Minibinder mutations against a DUF1934 domain protein

The binder covers a stretch of beta strands and adjoining loops on a DUF1934 domain-containing protein from Coprobacillaceae, a surface that mixes acidic side chains with tyrosines, histidines and isoleucines. All structures and binding effects here are predictions, and nothing has been measured.

Target sequence: MKKQITVQYKSIFKYEDHQETMKCQGIGEIEQTPQLTVISFQDQDQIIQIELHEEHVILKHGMSKLKLVKNKKVMNHYATDYGMIELTSLLHMIDTKNGIKMKYTNYDHQHVINEAYVLLTYKEYHDETEYENETVKEIIN

Starting binder, 88 residues: MSIAEKFVEKFKKNPFKNRKEVREFFAEIRKELKKLKKQGKKEEAKKFMKEFSKKYKEYAKKYKKKGGSITRALSIAMIQLLQMFAFQ

The predicted pose of the binder on its target:
């Protein structure tokens, strides 16, 4: 069953000579089963989705898809309108206790492209108008 | 002459001596793309990326045949550019 959530997302990509930071937030969904957690939300015109599987993670951002496995290099291929992207990624750390926190390195063959840090936090979303109405009913009753 | 053609002509006329020159060239491209995005010129940025990527592939073949550290720096820099543009 899918639940609505509010999501705050931050990623930092560290390159040899510069750094790129992205922050975004929005209304999204979480769907949980014992074997799979899927969090998705939209920021403007891009959909960001994280799938937590038992032994791997799938990151989707727009048209790109990245498979991450803790302590294992995984090669990913995908095409864009501007060229083919071929990356090998190594997931160093993932913590899902209070959202999702991840650190991974991307490579072109044996050469480091960047180190990436991802932090996602979320809370269940409830319509504040419905919440306020329920609170008033409790007080009156 | 399009902005993408200007960068390609710089690429053709000024062969890179080292990794630093590659990084500086691509930093200027990233700067131009960020400027276009800030100005709300999203379609112009897409046009730039299509034109630059196409012409870059044609010219970069000369560096690929020679190999070495400049070829590797160009490959890494192009992947970084694609990743930045696709993930923003």
């Amino acid at each position: 069953m899918k639940k609505q959530i509010t999501v705050q997302y931050k990623s930092i990509f560290k390159y040899e000579d510069h750094q790129e930071t992205m922050k975004c937030q929005g209304i999204g969904e979480i769907e949980q089963t014992p074997q799979l957690t899927v969090i998705s939300f939209q920021d403007q015109d891009q959909i960001i989705q994280i799938e937590l599987h038992e032994e791997h993670v799938i990151l989707k951002h727009g048209m790109s898809k990245l498979k991450l496995v803790k302590n294992k290099k995984v090669m990913n291929h995908y095409a864009t309108d501007y060229g083919m992207i071929e990356l090998t990624s190594l997931l160093h750390m993932i913590d899902t206790k209070n959202g999702i926190k991840m650190k991974y390195t991307n490579y072109d063959h044996q050469h480091v492209i960047n180190e990436a840090y991802v932090l996602l936090t979320y809370k269940e979303y409830h319509d504040e108008t419905e919440y306020e109405n329920e609170t008033v009913k409790e007080i009156i009753n | 002459m399009s902005i993408a053609e200007k960068f390609v002509e710089k690429f053709k006329k000024n062969p890179f001596k080292n990794r630093k020159e590659v990084r500086e060239f691509f930093a200027e491209i990233r700067k131009e793309l960020k400027k276009l995005k800030k100005q709300g010129k999203k379609e112009e940025a897409k046009k730039f990326m299509k034109e630059f990527s196409k012409k870059y592939k044609e010219y970069a073949k000369k560096y690929k045949k020679k190999g070495g550290s400049i070829t590797r720096a160009l490959s890494i820099a192009m992947i970084q550019l694609l990743q930045m543009f696709a993930f923003q």

In this first baseline, binder helix 2 faces the target segment from E16 to E20, helix 3 meets target D45 and Y82, and helix 4 lies across the strands. Mutations always refer to the binder, and target residues are marked as such.

Mutant R30->H/K46->L/Q80->G spans all three helices. R30 hydrogen-bonds to target H18, K46 grazes target Y82, and Q80 rests on target Y15 while bonding to the target I113 backbone. With these mutations, predicted binding weakens sharply. The model cannot place the binder reliably, so lost hydrogen bonds are only a possible cause.

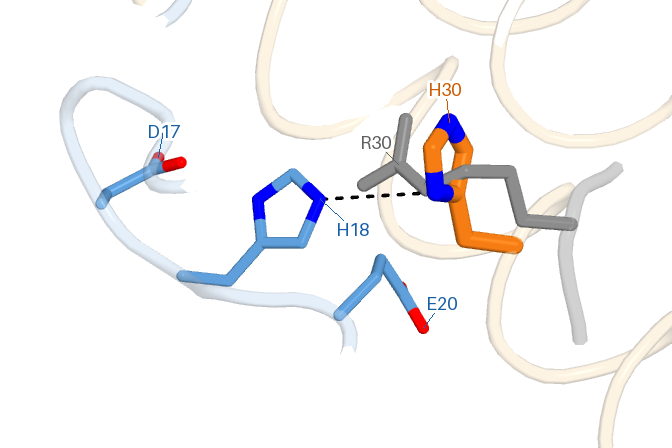
R30->H near target D17, H18 and E20, with the old side chain gray, the new one orange and target residues blue. Only one of the repeated predictions is pictured each time, with dashes for its possible hydrogen bonds; the text counts only contacts that most of the models share.

In R30->S/R72->M/L82->M, R30 again starts on target H18, while in helix 4, R72 leans on target H111 and L82 on target Y82 and I85. The short version: much worse predicted binding. No dependable pose emerges to show which mutation is responsible.

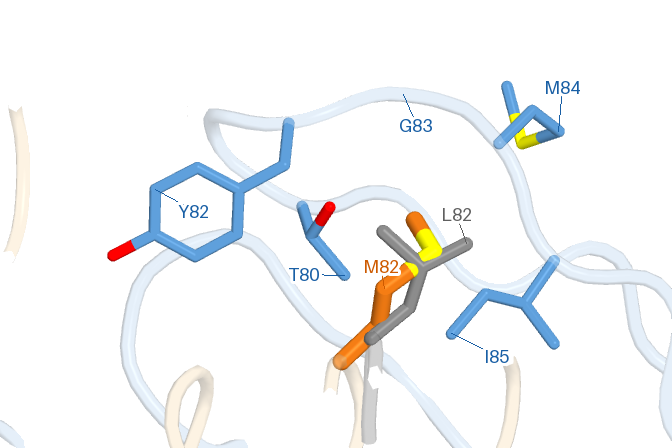
L82->M beside target T80, Y82 and I85.

R72->N/S75->L changes the helix 4 residues that contact target H111 and hydrogen-bond to target D108, respectively. This mutant against the target: predicted unfavorable. N72 only brushes target H111, and L75 finds no stable partner. Leucine cannot donate a side-chain hydrogen bond to an aspartate, which may account for part of the loss.

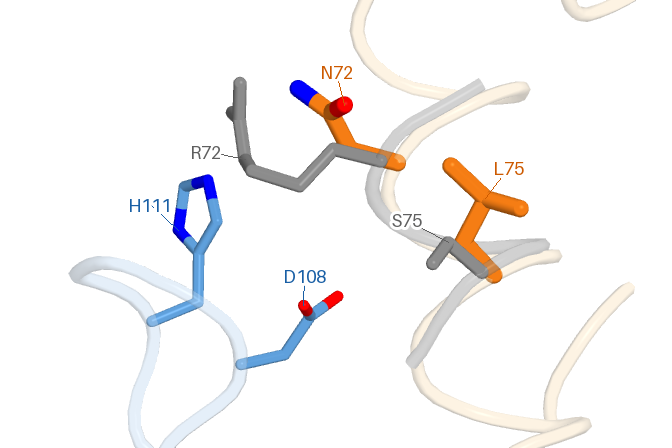
R72->N/S75->L with target D108 and H111.

K42->I/Q83->E/A86->Y alters a helix 3 salt bridge to target D45, a helix 4 hydrogen bond to target N114 and a faint contact with target Q46, in that order. This binder is predicted to bind far more avidly than the baseline, and it becomes the new baseline. I42 lies against target D45, and E83 keeps the bond to target N114 while touching target L87. Y86 rests on target T80 and hydrogen-bonds to target D81 and, through its own backbone, target S64. Binder K50 and S53 now meet target D81, and Y56 meets target Y82. Tyrosine plausibly fills space that alanine leaves empty, though the three mutations share the credit.

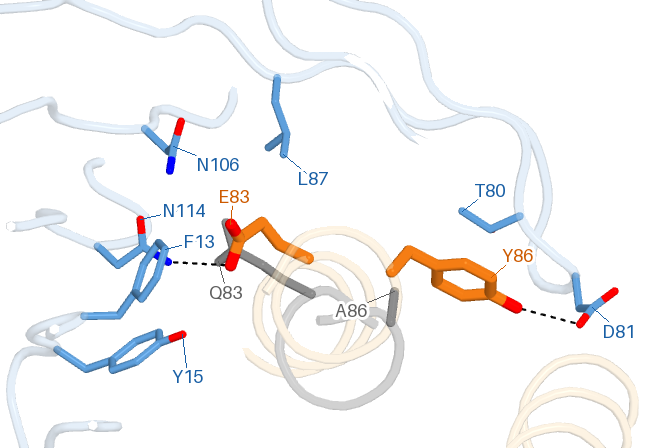
Q83->E/A86->Y among target T80, D81, L87 and N114.

K50->H/Y56->N/I79->K replaces two of those helix 3 contacts, with target D81 and Y82, and a helix 4 isoleucine seated on target D108 and I113. With these mutations, modelled binding weakens. K79 gains a salt bridge to target D108 and H50 moves to target Y82, but N56 and K57 lose hold of that tyrosine. The new charge pair apparently does not make up for the other changes.

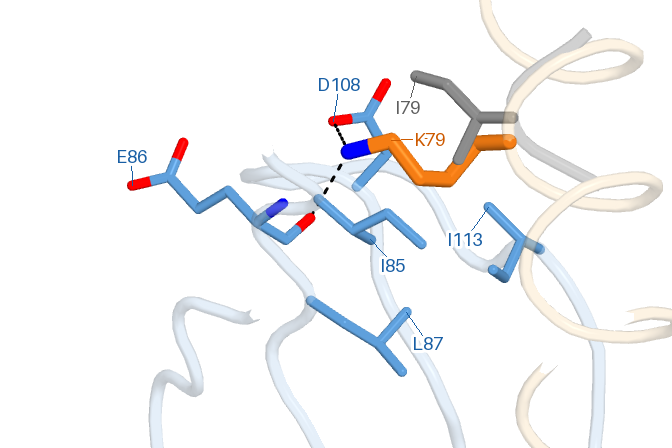
I79->K near target E86, D108 and I113.

In K37->L/K57->I/F87->Y, K37 skims target Q44, K57 in helix 3 lies on target Y82 and bonds to its backbone, and F87 in helix 4 covers target S64 and Y78. The short version: far worse binding is expected. Y87 keeps the same partners, L37 has none, and I57 touches target Y82 without the hydrogen bond. That missing bond may contribute, along with other lost helix 3 contacts.

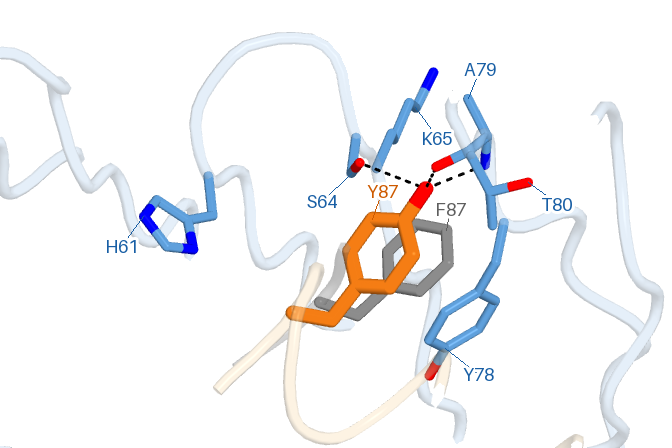
F87->Y beside target H61, S64 and Y78.

K37->F/Q80->N/E83->F changes the lysine near target Q44, the glutamine bonded to the target I113 backbone and the glutamate bonded to target N114. Its computed effect on binding: unfavorable. F37 stays peripheral, and F83 nestles among target F13, L87, N106 and N114, but both hydrogen bonds disappear. Asparagine is probably too short to reach the backbone, and the added aromatic contact seems not to compensate.

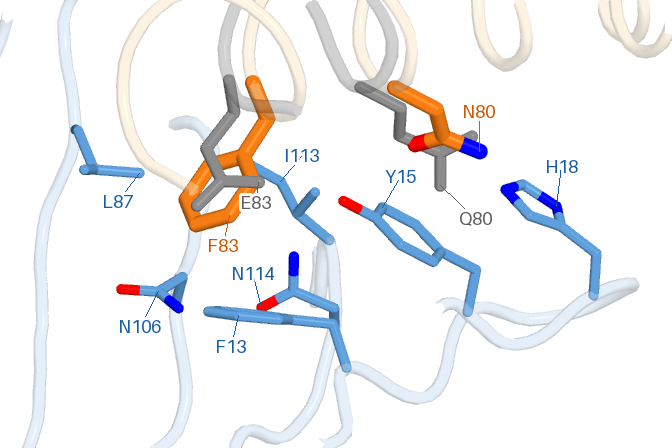
Q80->N/E83->F with target F13, Y15, I113 and N114.

R30->M/K37->R stays within helix 2, where R30 engages target H18 and E20 and K37 hardly reaches target Q44. This binder is expected to bind far less avidly than the baseline. Neither new residue holds a contact, the binder shifts, and Y86 loses its bond to target D81. R30 may help fix the binder's position through polar interactions that methionine cannot supply.

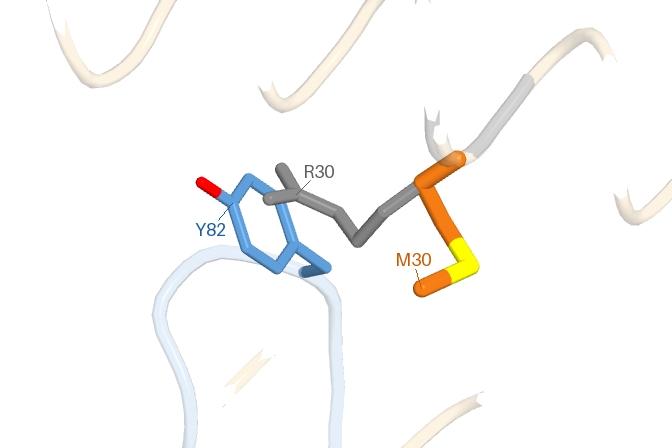
R30->M with target Y82, the baseline binder overlaid on the mutant's pose.

In K34->R/I79->L/Y86->K, K34 of helix 2 pairs with target E20, I79 sits on target D108 and I113, and Y86 meets target S64, T80 and D81. With these mutations, predicted binding falls steeply. There is no trustworthy pose to explain why, although replacing the tyrosine is the most drastic change chemically.

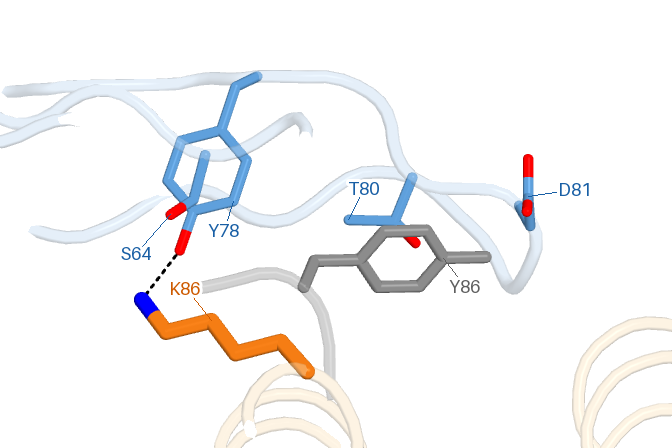
Y86->K near target S64, Y78, T80 and D81.

R23->N/I79->W changes a helix 2 salt bridge to target D17 and the isoleucine on target D108 and I113. The short version: predicted binding is much weaker. N23 keeps only a hydrogen bond to target D17. W79 spreads onto target I85 and L87, but Q80 releases target I113 and Y86 loses its bond to target D81. The bulky ring may disturb the seating of helix 4.

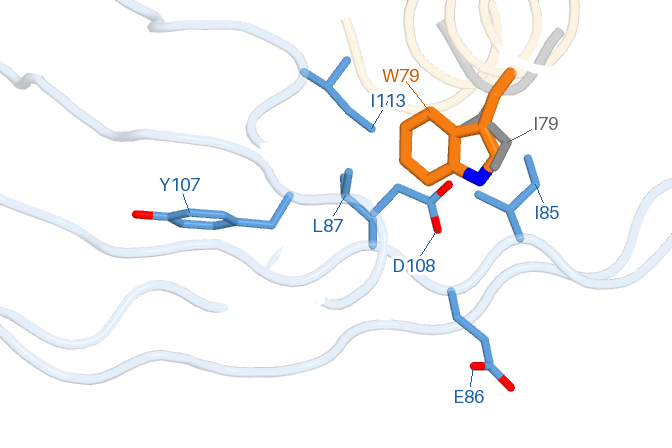
I79->W among target I85, L87, D108 and I113.

I76->V/L82->F alters helix 4 at a light contact with target I113 and a closer one with target Y82 and I85. This pair against the target: predicted strongly unfavorable. V76 remains marginal and F82 touches target T80, Y82 and I85, while binder M78 loses target Y82 and S53 loses target D81. Phenylalanine may crowd this target loop.

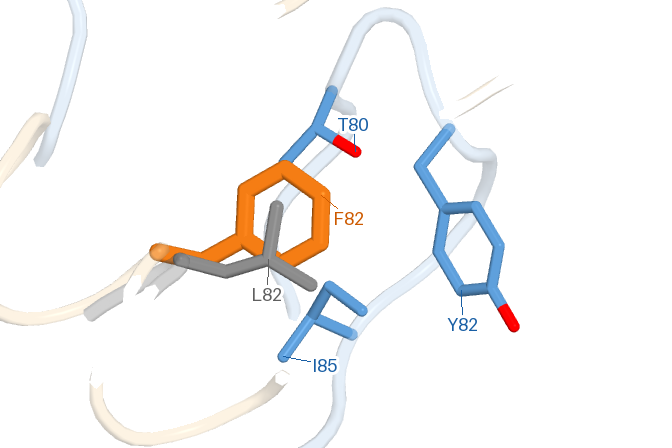
L82->F beside target T80, Y82 and I85.

In K50->R/Q88->W, K50 lies against target D81, and the terminal Q88 touches target F13 and hydrogen-bonds to target Y15. This binder is expected to bind much less avidly than the baseline. The pose moves, with R50 on target Y82 and W88 just grazing target D43 and Q44. Tryptophan may be a poor fit for the site glutamine occupies.

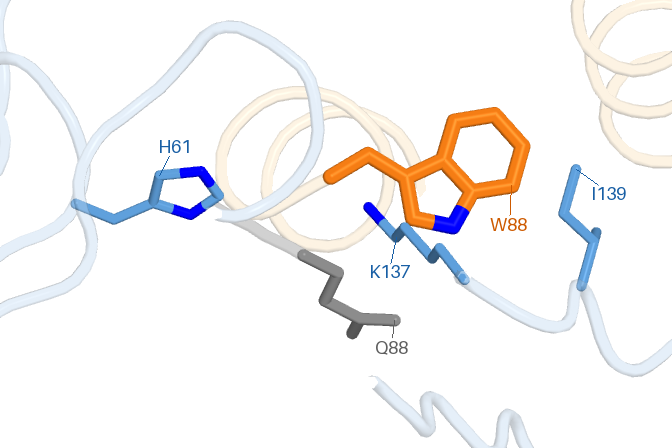
Q88->W with target H61, K137 and I139, the baseline binder overlaid on the mutant's pose.

K50->M/S53->T/Y56->A reworks the helix 3 face that covers target D81 and Y82. With these mutations, computed binding weakens greatly. T53 retains target Y82, but M50 makes only glancing contact, A56 has no steady partner, and K57 loses its backbone bond. A looser grip on the loop is the likely cost.

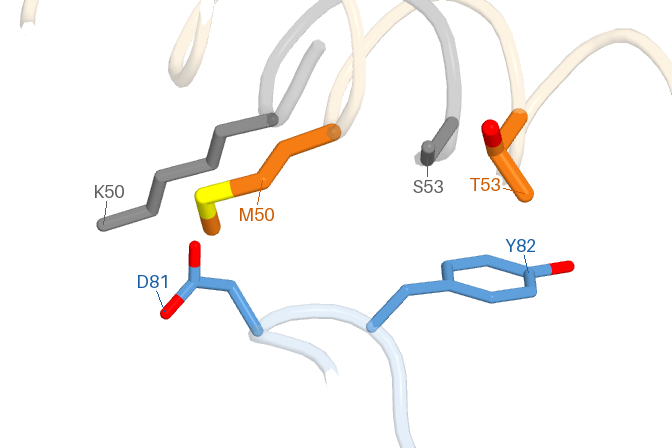
K50->M/S53->T with target D81 and Y82.

K57->R/Q80->G replaces side chains that hydrogen-bond to the target backbone, at Y82 and I113 respectively. The short version: far worse modelled binding. R57 still lies on target Y82 and G80 scarcely reaches target Y15 and I113. Both backbone bonds are gone, which probably contributes.

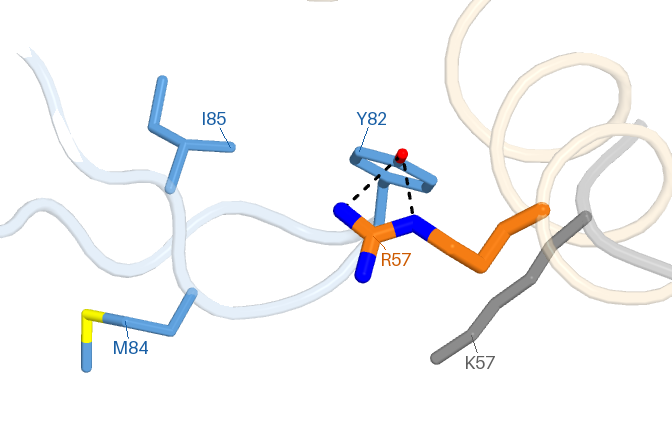
K57->R near target Y82, M84 and I85.

In R30->Q/M78->W/Y86->K, R30 holds target H18 and E20, M78 in helix 4 touches target Y82, and Y86 engages target S64, T80 and D81. The modelled effect on binding: strongly unfavorable. Q30 and W78 keep only faint contacts, and the binder shifts, placing K86 by target Q46 and H61. This again suggests that R30, Y86 or both help set the pose.

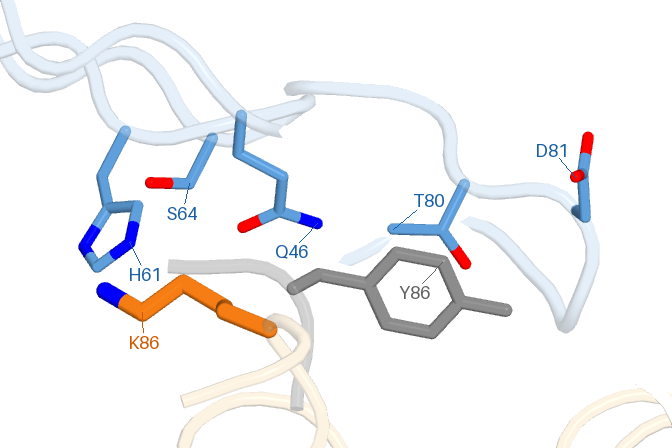
Y86->K with target Q46, H61, T80 and D81.

S75->R/F87->L changes a helix 4 serine that has no stable partner in this baseline and the phenylalanine on target S64 and Y78. This binder is predicted to bind more avidly than the baseline, and it takes over that role. R75 forms a salt bridge with target D108. L87 keeps both partners and bonds through its backbone to target H61, while I76 settles on target I113 and Y86 adds a bond to the target D81 backbone. The charge pair, a closer fit around the smaller leucine, or both could explain the gain.

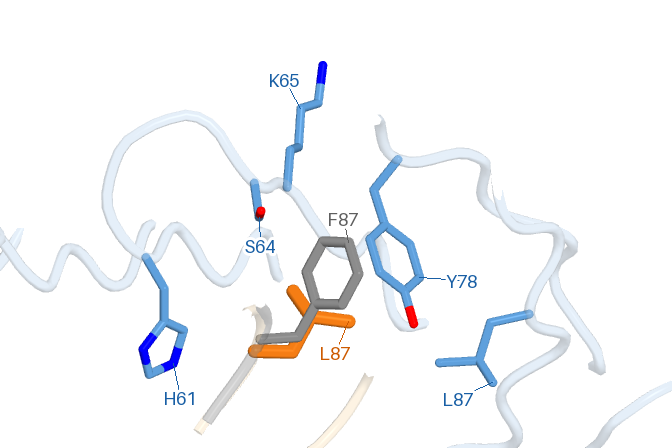
F87->L beside target H61, S64 and Y78.

The best design carries K42->I/S75->R/Q83->E/A86->Y/F87->L and is predicted to bind far better than the starting binder.

Final sequence: MSIAEKFVEKFKKNPFKNRKEVREFFAEIRKELKKLKKQGKIEEAKKFMKEFSKKYKEYAKKYKKKGGSITRALRIAMIQLLEMFYLQ

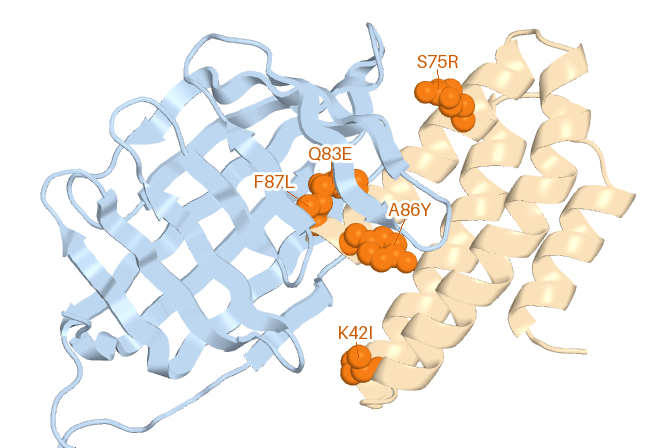
The final complex, with the target pale blue, the binder pale orange and side chains that differ from the start as orange spheres.

No mutation is tested alone, so preferences at single positions remain inferences. The predictions favor positive charge facing the target's acids: binder R19, R23, R30 and K34 along target E16, D17 and E20, and R75 opposite target D108. They favor enclosing the target loop at D81 and Y82 with binder K50, S53, Y56 and M78, together with a tyrosine at binder position 86 that offers both a ring and a hydroxyl. Side chains of suitable length supply hydrogen bonds, from K57 and Q80 to the target backbone, E83 to target N114 and Q88 to target Y15. Medium-sized aliphatic residues suit binder positions 42, 79, 82 and 87.

The predictions disfavor mutants that replace R30 or Y86, shorten Q80, strip the helix 3 face, or put large aromatic rings at binder positions 78, 79, 82, 83 or 88. On this surface, extra contact tends to be favored only when the existing hydrogen bonds and loop contacts largely survive.